# Side-chain swaps in a nanobody against a bacterial AAA ATPase

## The starting design

The starting design was a 124-residue nanobody modelled against a bacterial AAA ATPase, possibly a single domain of that protein. Nothing here was measured: every structure and every effect is a computed prediction.

Target sequence: MLRTLVETELAARDASNVVNRLKAAAFPVPKTLESFDVATSSIQPKVFDYLSSLEWIRAQRNLAIIGPAGTGKSHTLIGLGTAAIHAGLKVRYFAAADLVETLYRGMADNTVGKIIESLLRVDLIILDELGFAPLDDTGTQLLFRLVAGAYERRSLAIGSHWPFEQWGRFLPEQTTAVSILDRLLHHATVVITDGQSYRMKDAQHRKENATTT

Starting nanobody: QVQLVESGGGLVQAGGSLRLSCAASGRTSDILLMGWFRQAPGKEREFVAAIFLILGSTYYADSVKGRFTISRDNAKNTVYLQMNSLKPEDTAVYYCAASDYFMSGRSPDEYDYWGQGTQVTVSS

Numbering is sequential along each chain and follows no antibody scheme. The nanobody's CDR1 and CDR2 loops covered a hydrophobic patch formed by the target's Phe164, Leu185, Val190 and Ile192. CDR3 paired backbones with the target strand at Val190 and reached across to Gln44, Lys46, Val47 and Tyr50. Each step below swapped nanobody residues in the working design, the best found up to that point, and was compared with it.

## p.Asp30Asn

In CDR1, Asp30 lay near the target's Asp194, a like charge. The p.Asp30Asn change seemed to help predicted binding and entered the working design. Asn30 rested against the target's Ile192. The neutral amide probably relieved repulsion while keeping a similar shape.

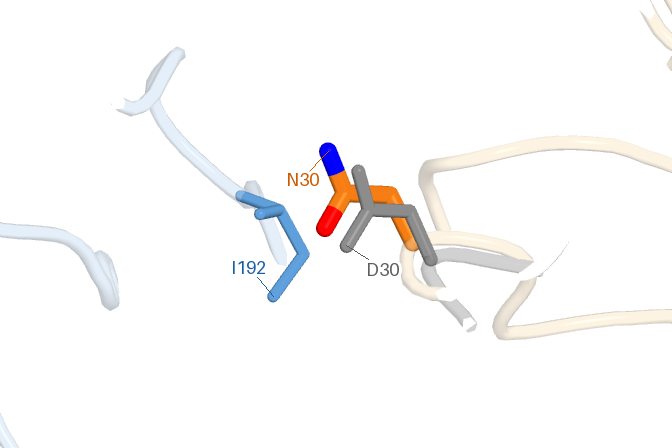
The p.Asp30Asn swap beside target Ile192, with the old side chain gray, the new one orange and target residues blue. Each close-up shows one of several predicted models, with close polar atoms joined by dashes; the discussion ignores those that don't recur across predictions.

## p.Phe52Leu, p.Asp100Leu and p.Glu110Gln

Phe52 in CDR2 covered the target's Leu185 and Val190. In CDR3, Asp100 hydrogen-bonded to target Gln44 and Glu110 grazed Lys46. With these swaps, predicted binding fell sharply, and they were discarded. No reliable pose emerged. Losing the aromatic ring or the hydrogen bond could have mattered, but the effects were inseparable.

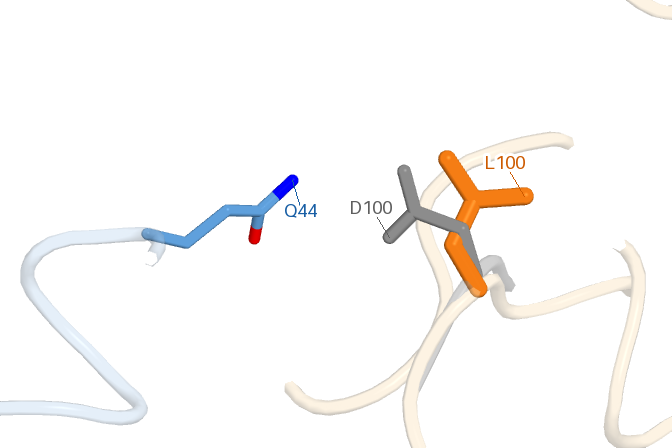
The p.Asp100Leu swap with target Gln44.

## p.Leu32Tyr and p.Phe52Trp

Leu32 in CDR1 lay against the target's Val190 and Ile192, while Phe52 met Val190 and Leu185. The modelled interaction suffered badly with this pair, which was dropped. The variant could not be placed with confidence; either larger side chain may have crowded the patch.

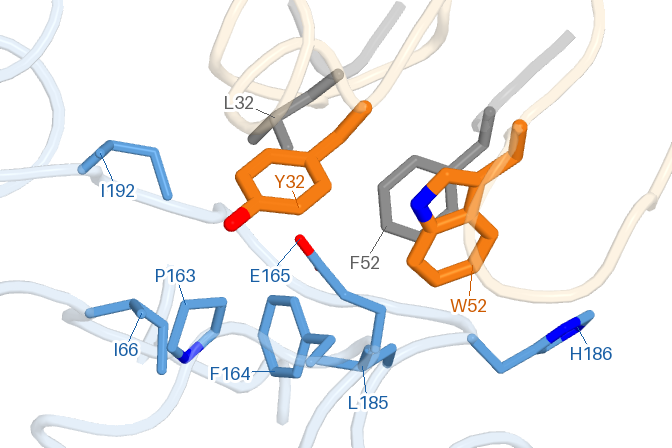
The p.Leu32Tyr and p.Phe52Trp swaps amid target residues including Phe164, Leu185 and Ile192.

## p.Leu32Val

This step shortened Leu32, which touched target Val190 and Ile192. Probably, p.Leu32Val left the binder holding about as tightly in the model, and it was not adopted. Val32 retained Ile192, although both it and the nanobody's Phe102 lost their packing against Val190. A smaller aliphatic residue apparently sufficed.

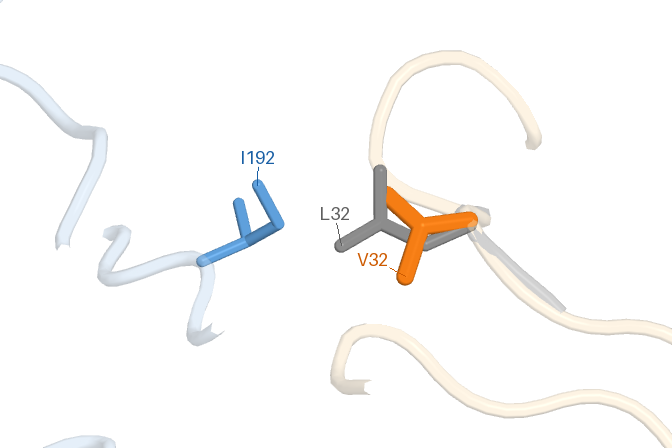
The p.Leu32Val swap with target Ile192, the old binder overlaid on the new pose.

## p.Asp109Tyr

Asp109 in CDR3 made a backbone hydrogen bond to the target's Lys46. What happened to predicted binding with p.Asp109Tyr was that it stayed put, so aspartate remained. Tyr109 kept the bond and leaned against the lysine, consistent with a contact that depended little on the side chain.

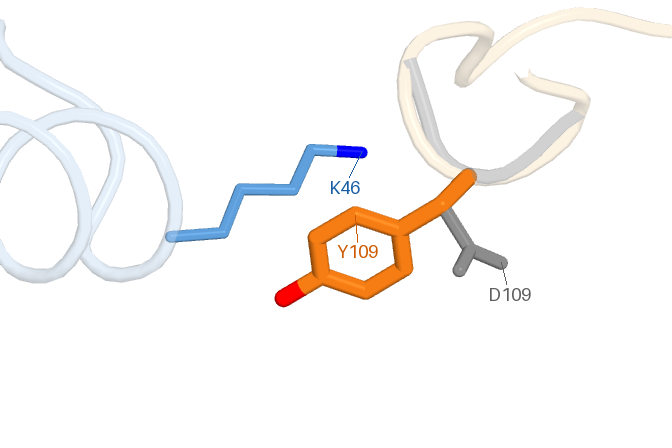
The p.Asp109Tyr swap with target Lys46, the old binder overlaid on the new pose.

## p.Asp112Asn

Asp112 in CDR3 hydrogen-bonded to target Gln44 and formed a salt bridge with Lys46. The p.Asp112Asn change appeared to improve computed binding and was carried forward. Asn112 only brushed Gln44, and the salt bridge disappeared, as did the hydrogen bond from the nanobody's Tyr101 to Lys46. The contacts did not explain the gain.

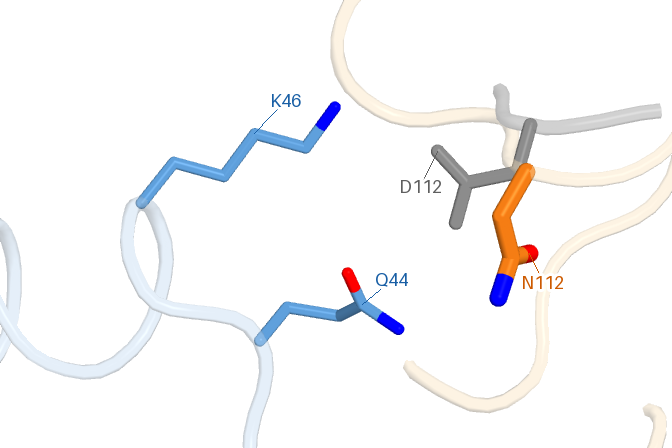
The p.Asp112Asn swap with target Gln44 and Lys46.

## p.Leu32Tyr

Leu32, still against target Val190 and Ile192, was now swapped for tyrosine alone. When this swap was made, predicted binding dropped steeply, and leucine was retained. No dependable pose was found. Since valine had been tolerated, space here was probably too limited for an aromatic ring. This swap could account for the earlier result with p.Phe52Trp, leaving the tryptophan's own effect unknown.

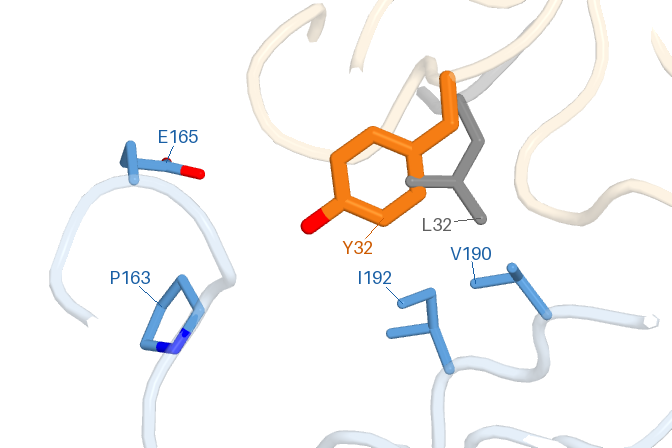
The p.Leu32Tyr swap with target Pro163, Glu165, Val190 and Ile192.

## p.Asn30Glu and p.Asn112Gly

Asn30 rested on the target's Ile192, and Asn112 lightly touched Gln44. The predicted interaction suffered greatly, and neither swap was kept. Glu30 returned a negative charge to the vicinity of target Asp194, Gly112 made no lasting contact, and the nanobody's Ile54 parted from Leu185. Renewed repulsion would agree with the first step, though glycine may also have loosened CDR3.

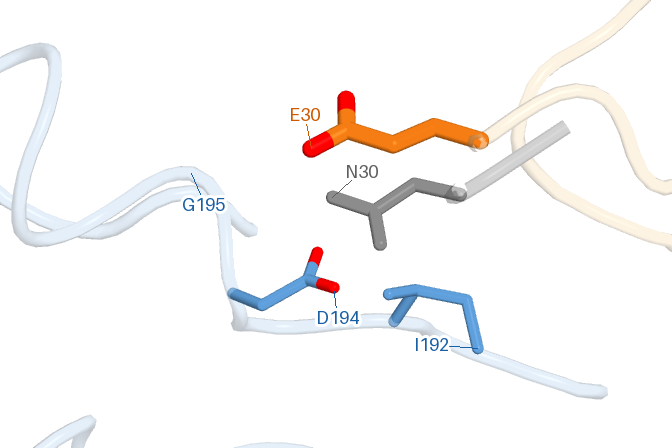
The p.Asn30Glu swap with target Ile192, Asp194 and Gly195.

## p.Asn30Ser, p.Phe102Asn and p.Met103Ser

Asn30 contacted target Ile192. In CDR3, Phe102 paired backbones with Val190, and Met103 lay against Val47 and Tyr50. These swaps probably left the binder holding far less tightly, by prediction, and were rejected. The pose became uncertain. Replacing adjacent hydrophobic residues with small polar ones plausibly weakened CDR3's grip, but no swap was isolated.

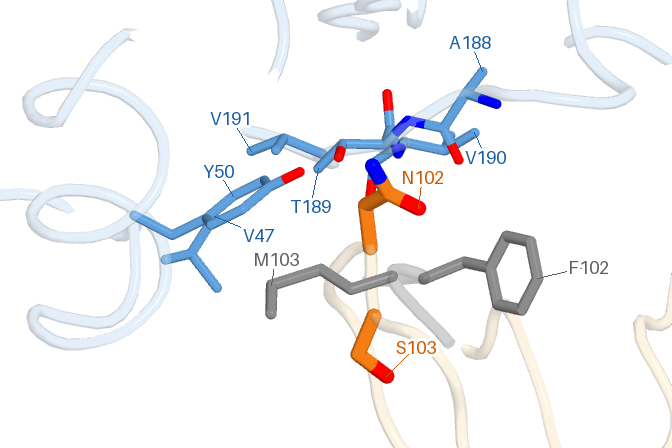
The p.Phe102Asn and p.Met103Ser swaps near target Val47, Tyr50 and Val190, the variant overlaid on the earlier design's pose.

## p.Ile54Leu

Ile54 in CDR2 sat against the target's Phe164 and Leu185. What followed p.Ile54Leu was a large fall in predicted binding, so isoleucine stayed. No trustworthy pose resulted. Because these residues are isomers, the position of the branch probably mattered more than hydrophobicity alone.

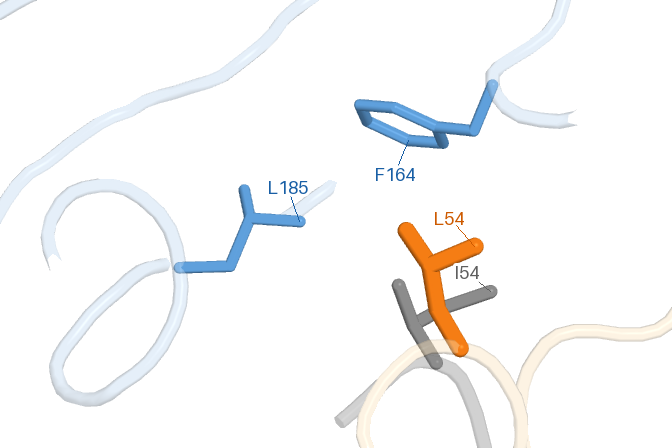
The p.Ile54Leu swap with target Phe164 and Leu185.

## p.Phe52Thr, p.Tyr101Phe and p.Phe102Trp

Phe52 covered target Leu185 and Val190, Tyr101 lay against Gln44 and Val47, and Phe102 bonded to the Val190 backbone. The combined change seemed to hurt modelled binding severely and was set aside. The variant lacked a credible pose. The lost ring at 52, missing hydroxyl at 101 or added bulk at 102 could each have contributed.

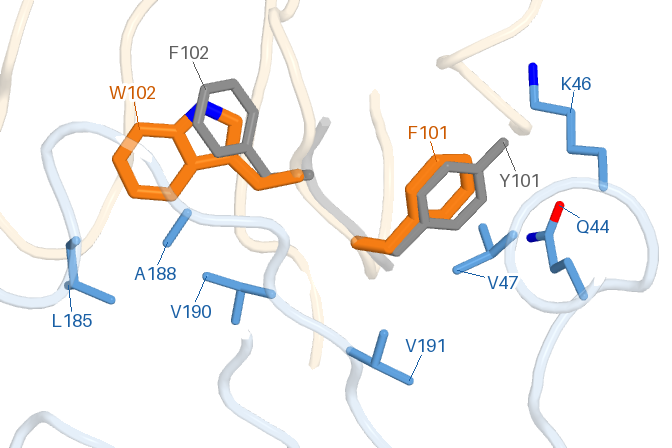
The p.Tyr101Phe and p.Phe102Trp swaps amid target residues including Gln44, Val47 and Val190.

## p.Phe102Pro

Phe102 joined CDR3 to the target's Val190 through a backbone hydrogen bond. With proline in its place, predicted binding went down sharply, and the swap was discarded. No convincing pose remained. Proline removes the aromatic ring, lacks an amide hydrogen and restricts the backbone, so it probably suited this strand pairing poorly.

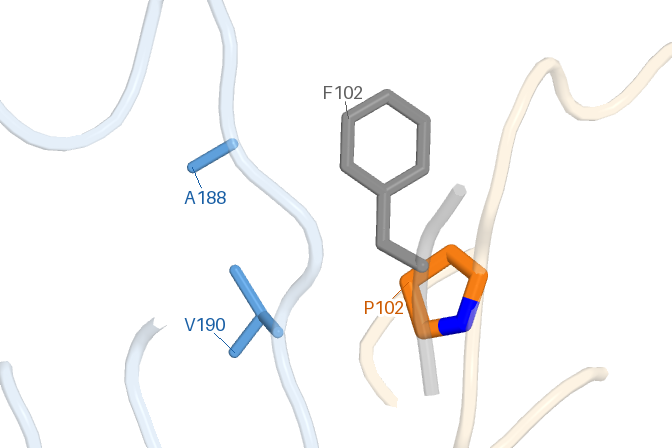
The p.Phe102Pro swap with target Ala188 and Val190, the variant overlaid on the earlier design's pose.

## p.Leu32Val and p.Ser104Thr

Leu32 touched target Val190 and Ile192, whereas Ser104 in CDR3 had no persistent contact. The computed interaction benefited, and both swaps joined the working design. Val32 kept Ile192, Thr104 still made no regular contact, and the nanobody's Asp100 gained a backbone hydrogen bond with the Ile192 backbone. Extended strand pairing may explain the gain. Valine alone had been neutral in an earlier design, but threonine was never tested alone, so the credit remained shared.

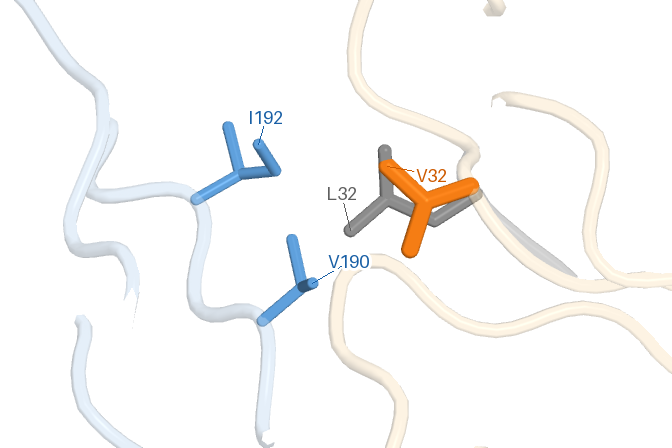
The p.Leu32Val swap with target Val190 and Ile192.

## p.Asn30Val, p.Tyr101His and p.Asn112Gln

Asn30 now touched target Ile192 and hydrogen-bonded to Asp194. Tyr101 lay against Gln44 and Val47, and Asn112 grazed Gln44. Together, the swaps probably left the binder holding more tightly in the model, and all were adopted.

Val30 kept the Ile192 contact. His101 nestled among target Ile43, Gln44, Val47 and Val191 and hydrogen-bonded to Gln44, including its backbone. The nanobody's Gln112 and Ser99 also bonded to Gln44. This polar network was a plausible source of the gain, although no single swap could be credited.

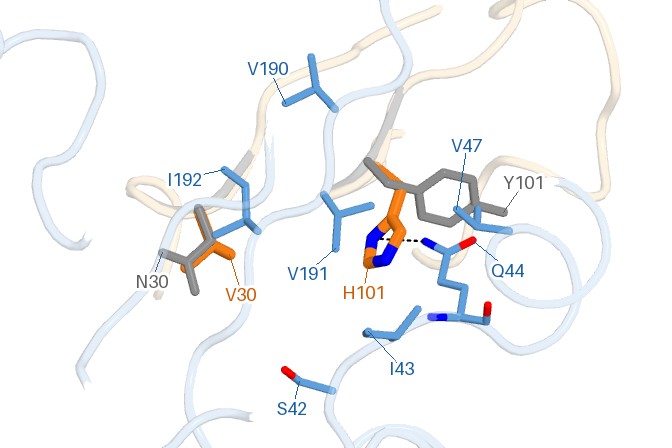
The p.Tyr101His and p.Asn30Val swaps near target Ile43, Gln44, Val47, Val191 and Ile192, the old binder overlaid on the new pose.

## p.Leu55Asp and p.Asp109Tyr

Leu55 in CDR2 rested on target Leu185, and Asp109 by now lay against Lys46 in a salt bridge. What happened to predicted binding was that it plunged, and the pair was rejected. The pose could not be established. A charge against the hydrophobic patch was the likelier cause, since tyrosine at 109 had been tolerated, but this time it also removed a salt bridge.

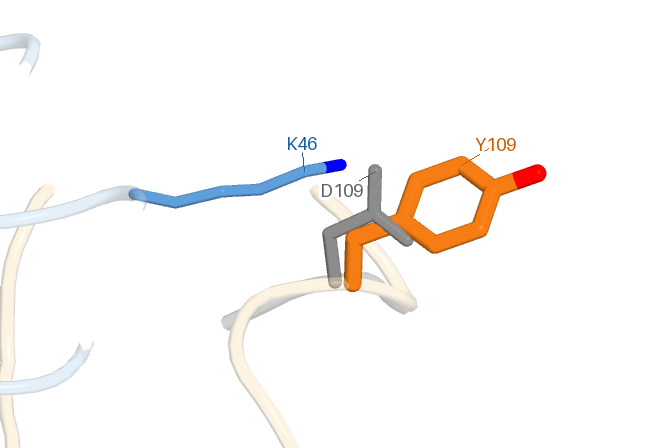
The p.Asp109Tyr swap with target Lys46.

## p.Phe102Leu

Phe102 still paired backbones with the target's Val190. The p.Phe102Leu change seemed to hurt predicted binding greatly and was not kept. Leu102 preserved the bond and added packing against Val190. However, the nanobody's Ser99 lost its bond to Gln44, and His101 lost both Ile43 and the Gln44 backbone. The phenyl ring may therefore have helped position the neighbouring CDR3 residues.

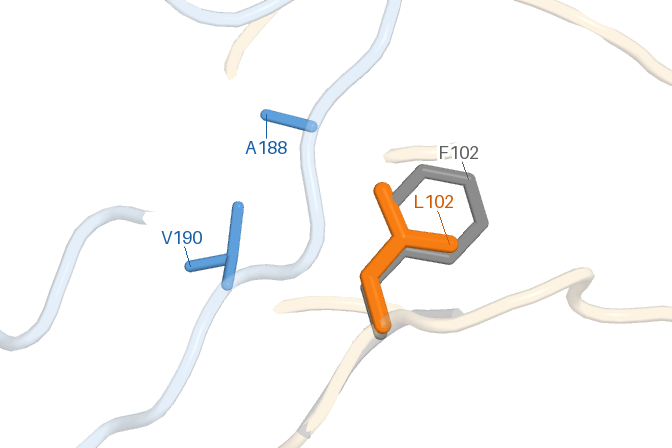
The p.Phe102Leu swap with target Ala188 and Val190.

## The final design

The best design overall carried p.Asp30Val, p.Leu32Val, p.Tyr101His, p.Ser104Thr and p.Asp112Gln. It was predicted to bind far better than the start, with a confidently modelled interface.

Final nanobody: QVQLVESGGGLVQAGGSLRLSCAASGRTSVIVLMGWFRQAPGKEREFVAAIFLILGSTYYADSVKGRFTISRDNAKNTVYLQMNSLKPEDTAVYYCAASDHFMTGRSPDEYQYWGQGTQVTVSS

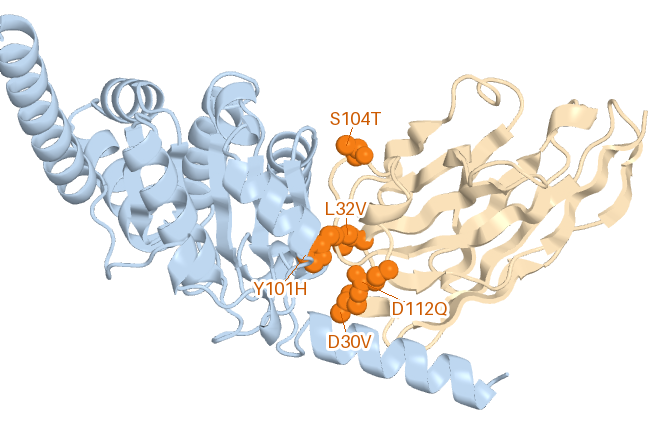
The final complex, with the target pale blue, the binder pale orange and side chains differing from the start as orange spheres.

## What the target wants from a binder

The predictions favored closely fitted hydrophobic side chains over the target's Phe164, Leu185, Val190 and Ile192: valine at nanobody position 30, valine or leucine at 32, and the original Phe52, Ile54 and Leu55. Support for Phe52 and Leu55 came only from their contacts and from combined swaps.

In CDR3, the favored arrangement paired the backbones of Asp100 and Phe102 with target Ile192 and Val190, kept the ring at 102, and laid Met103 against Val47 and Tyr50. Target Gln44 was best served by neutral hydrogen-bonding partners at 99, 101 and 112. The final model also had salt bridges from the nanobody's Arg27, Asp100 and Asp109 to target Asp194, Lys201 and Lys46, respectively.

The predictions argued against an acidic residue at 30, tyrosine at 32, leucine at 54, and proline or leucine at 102. More tentatively, they disfavored charged or small polar replacements for the hydrophobic residues at 52, 55 and 103.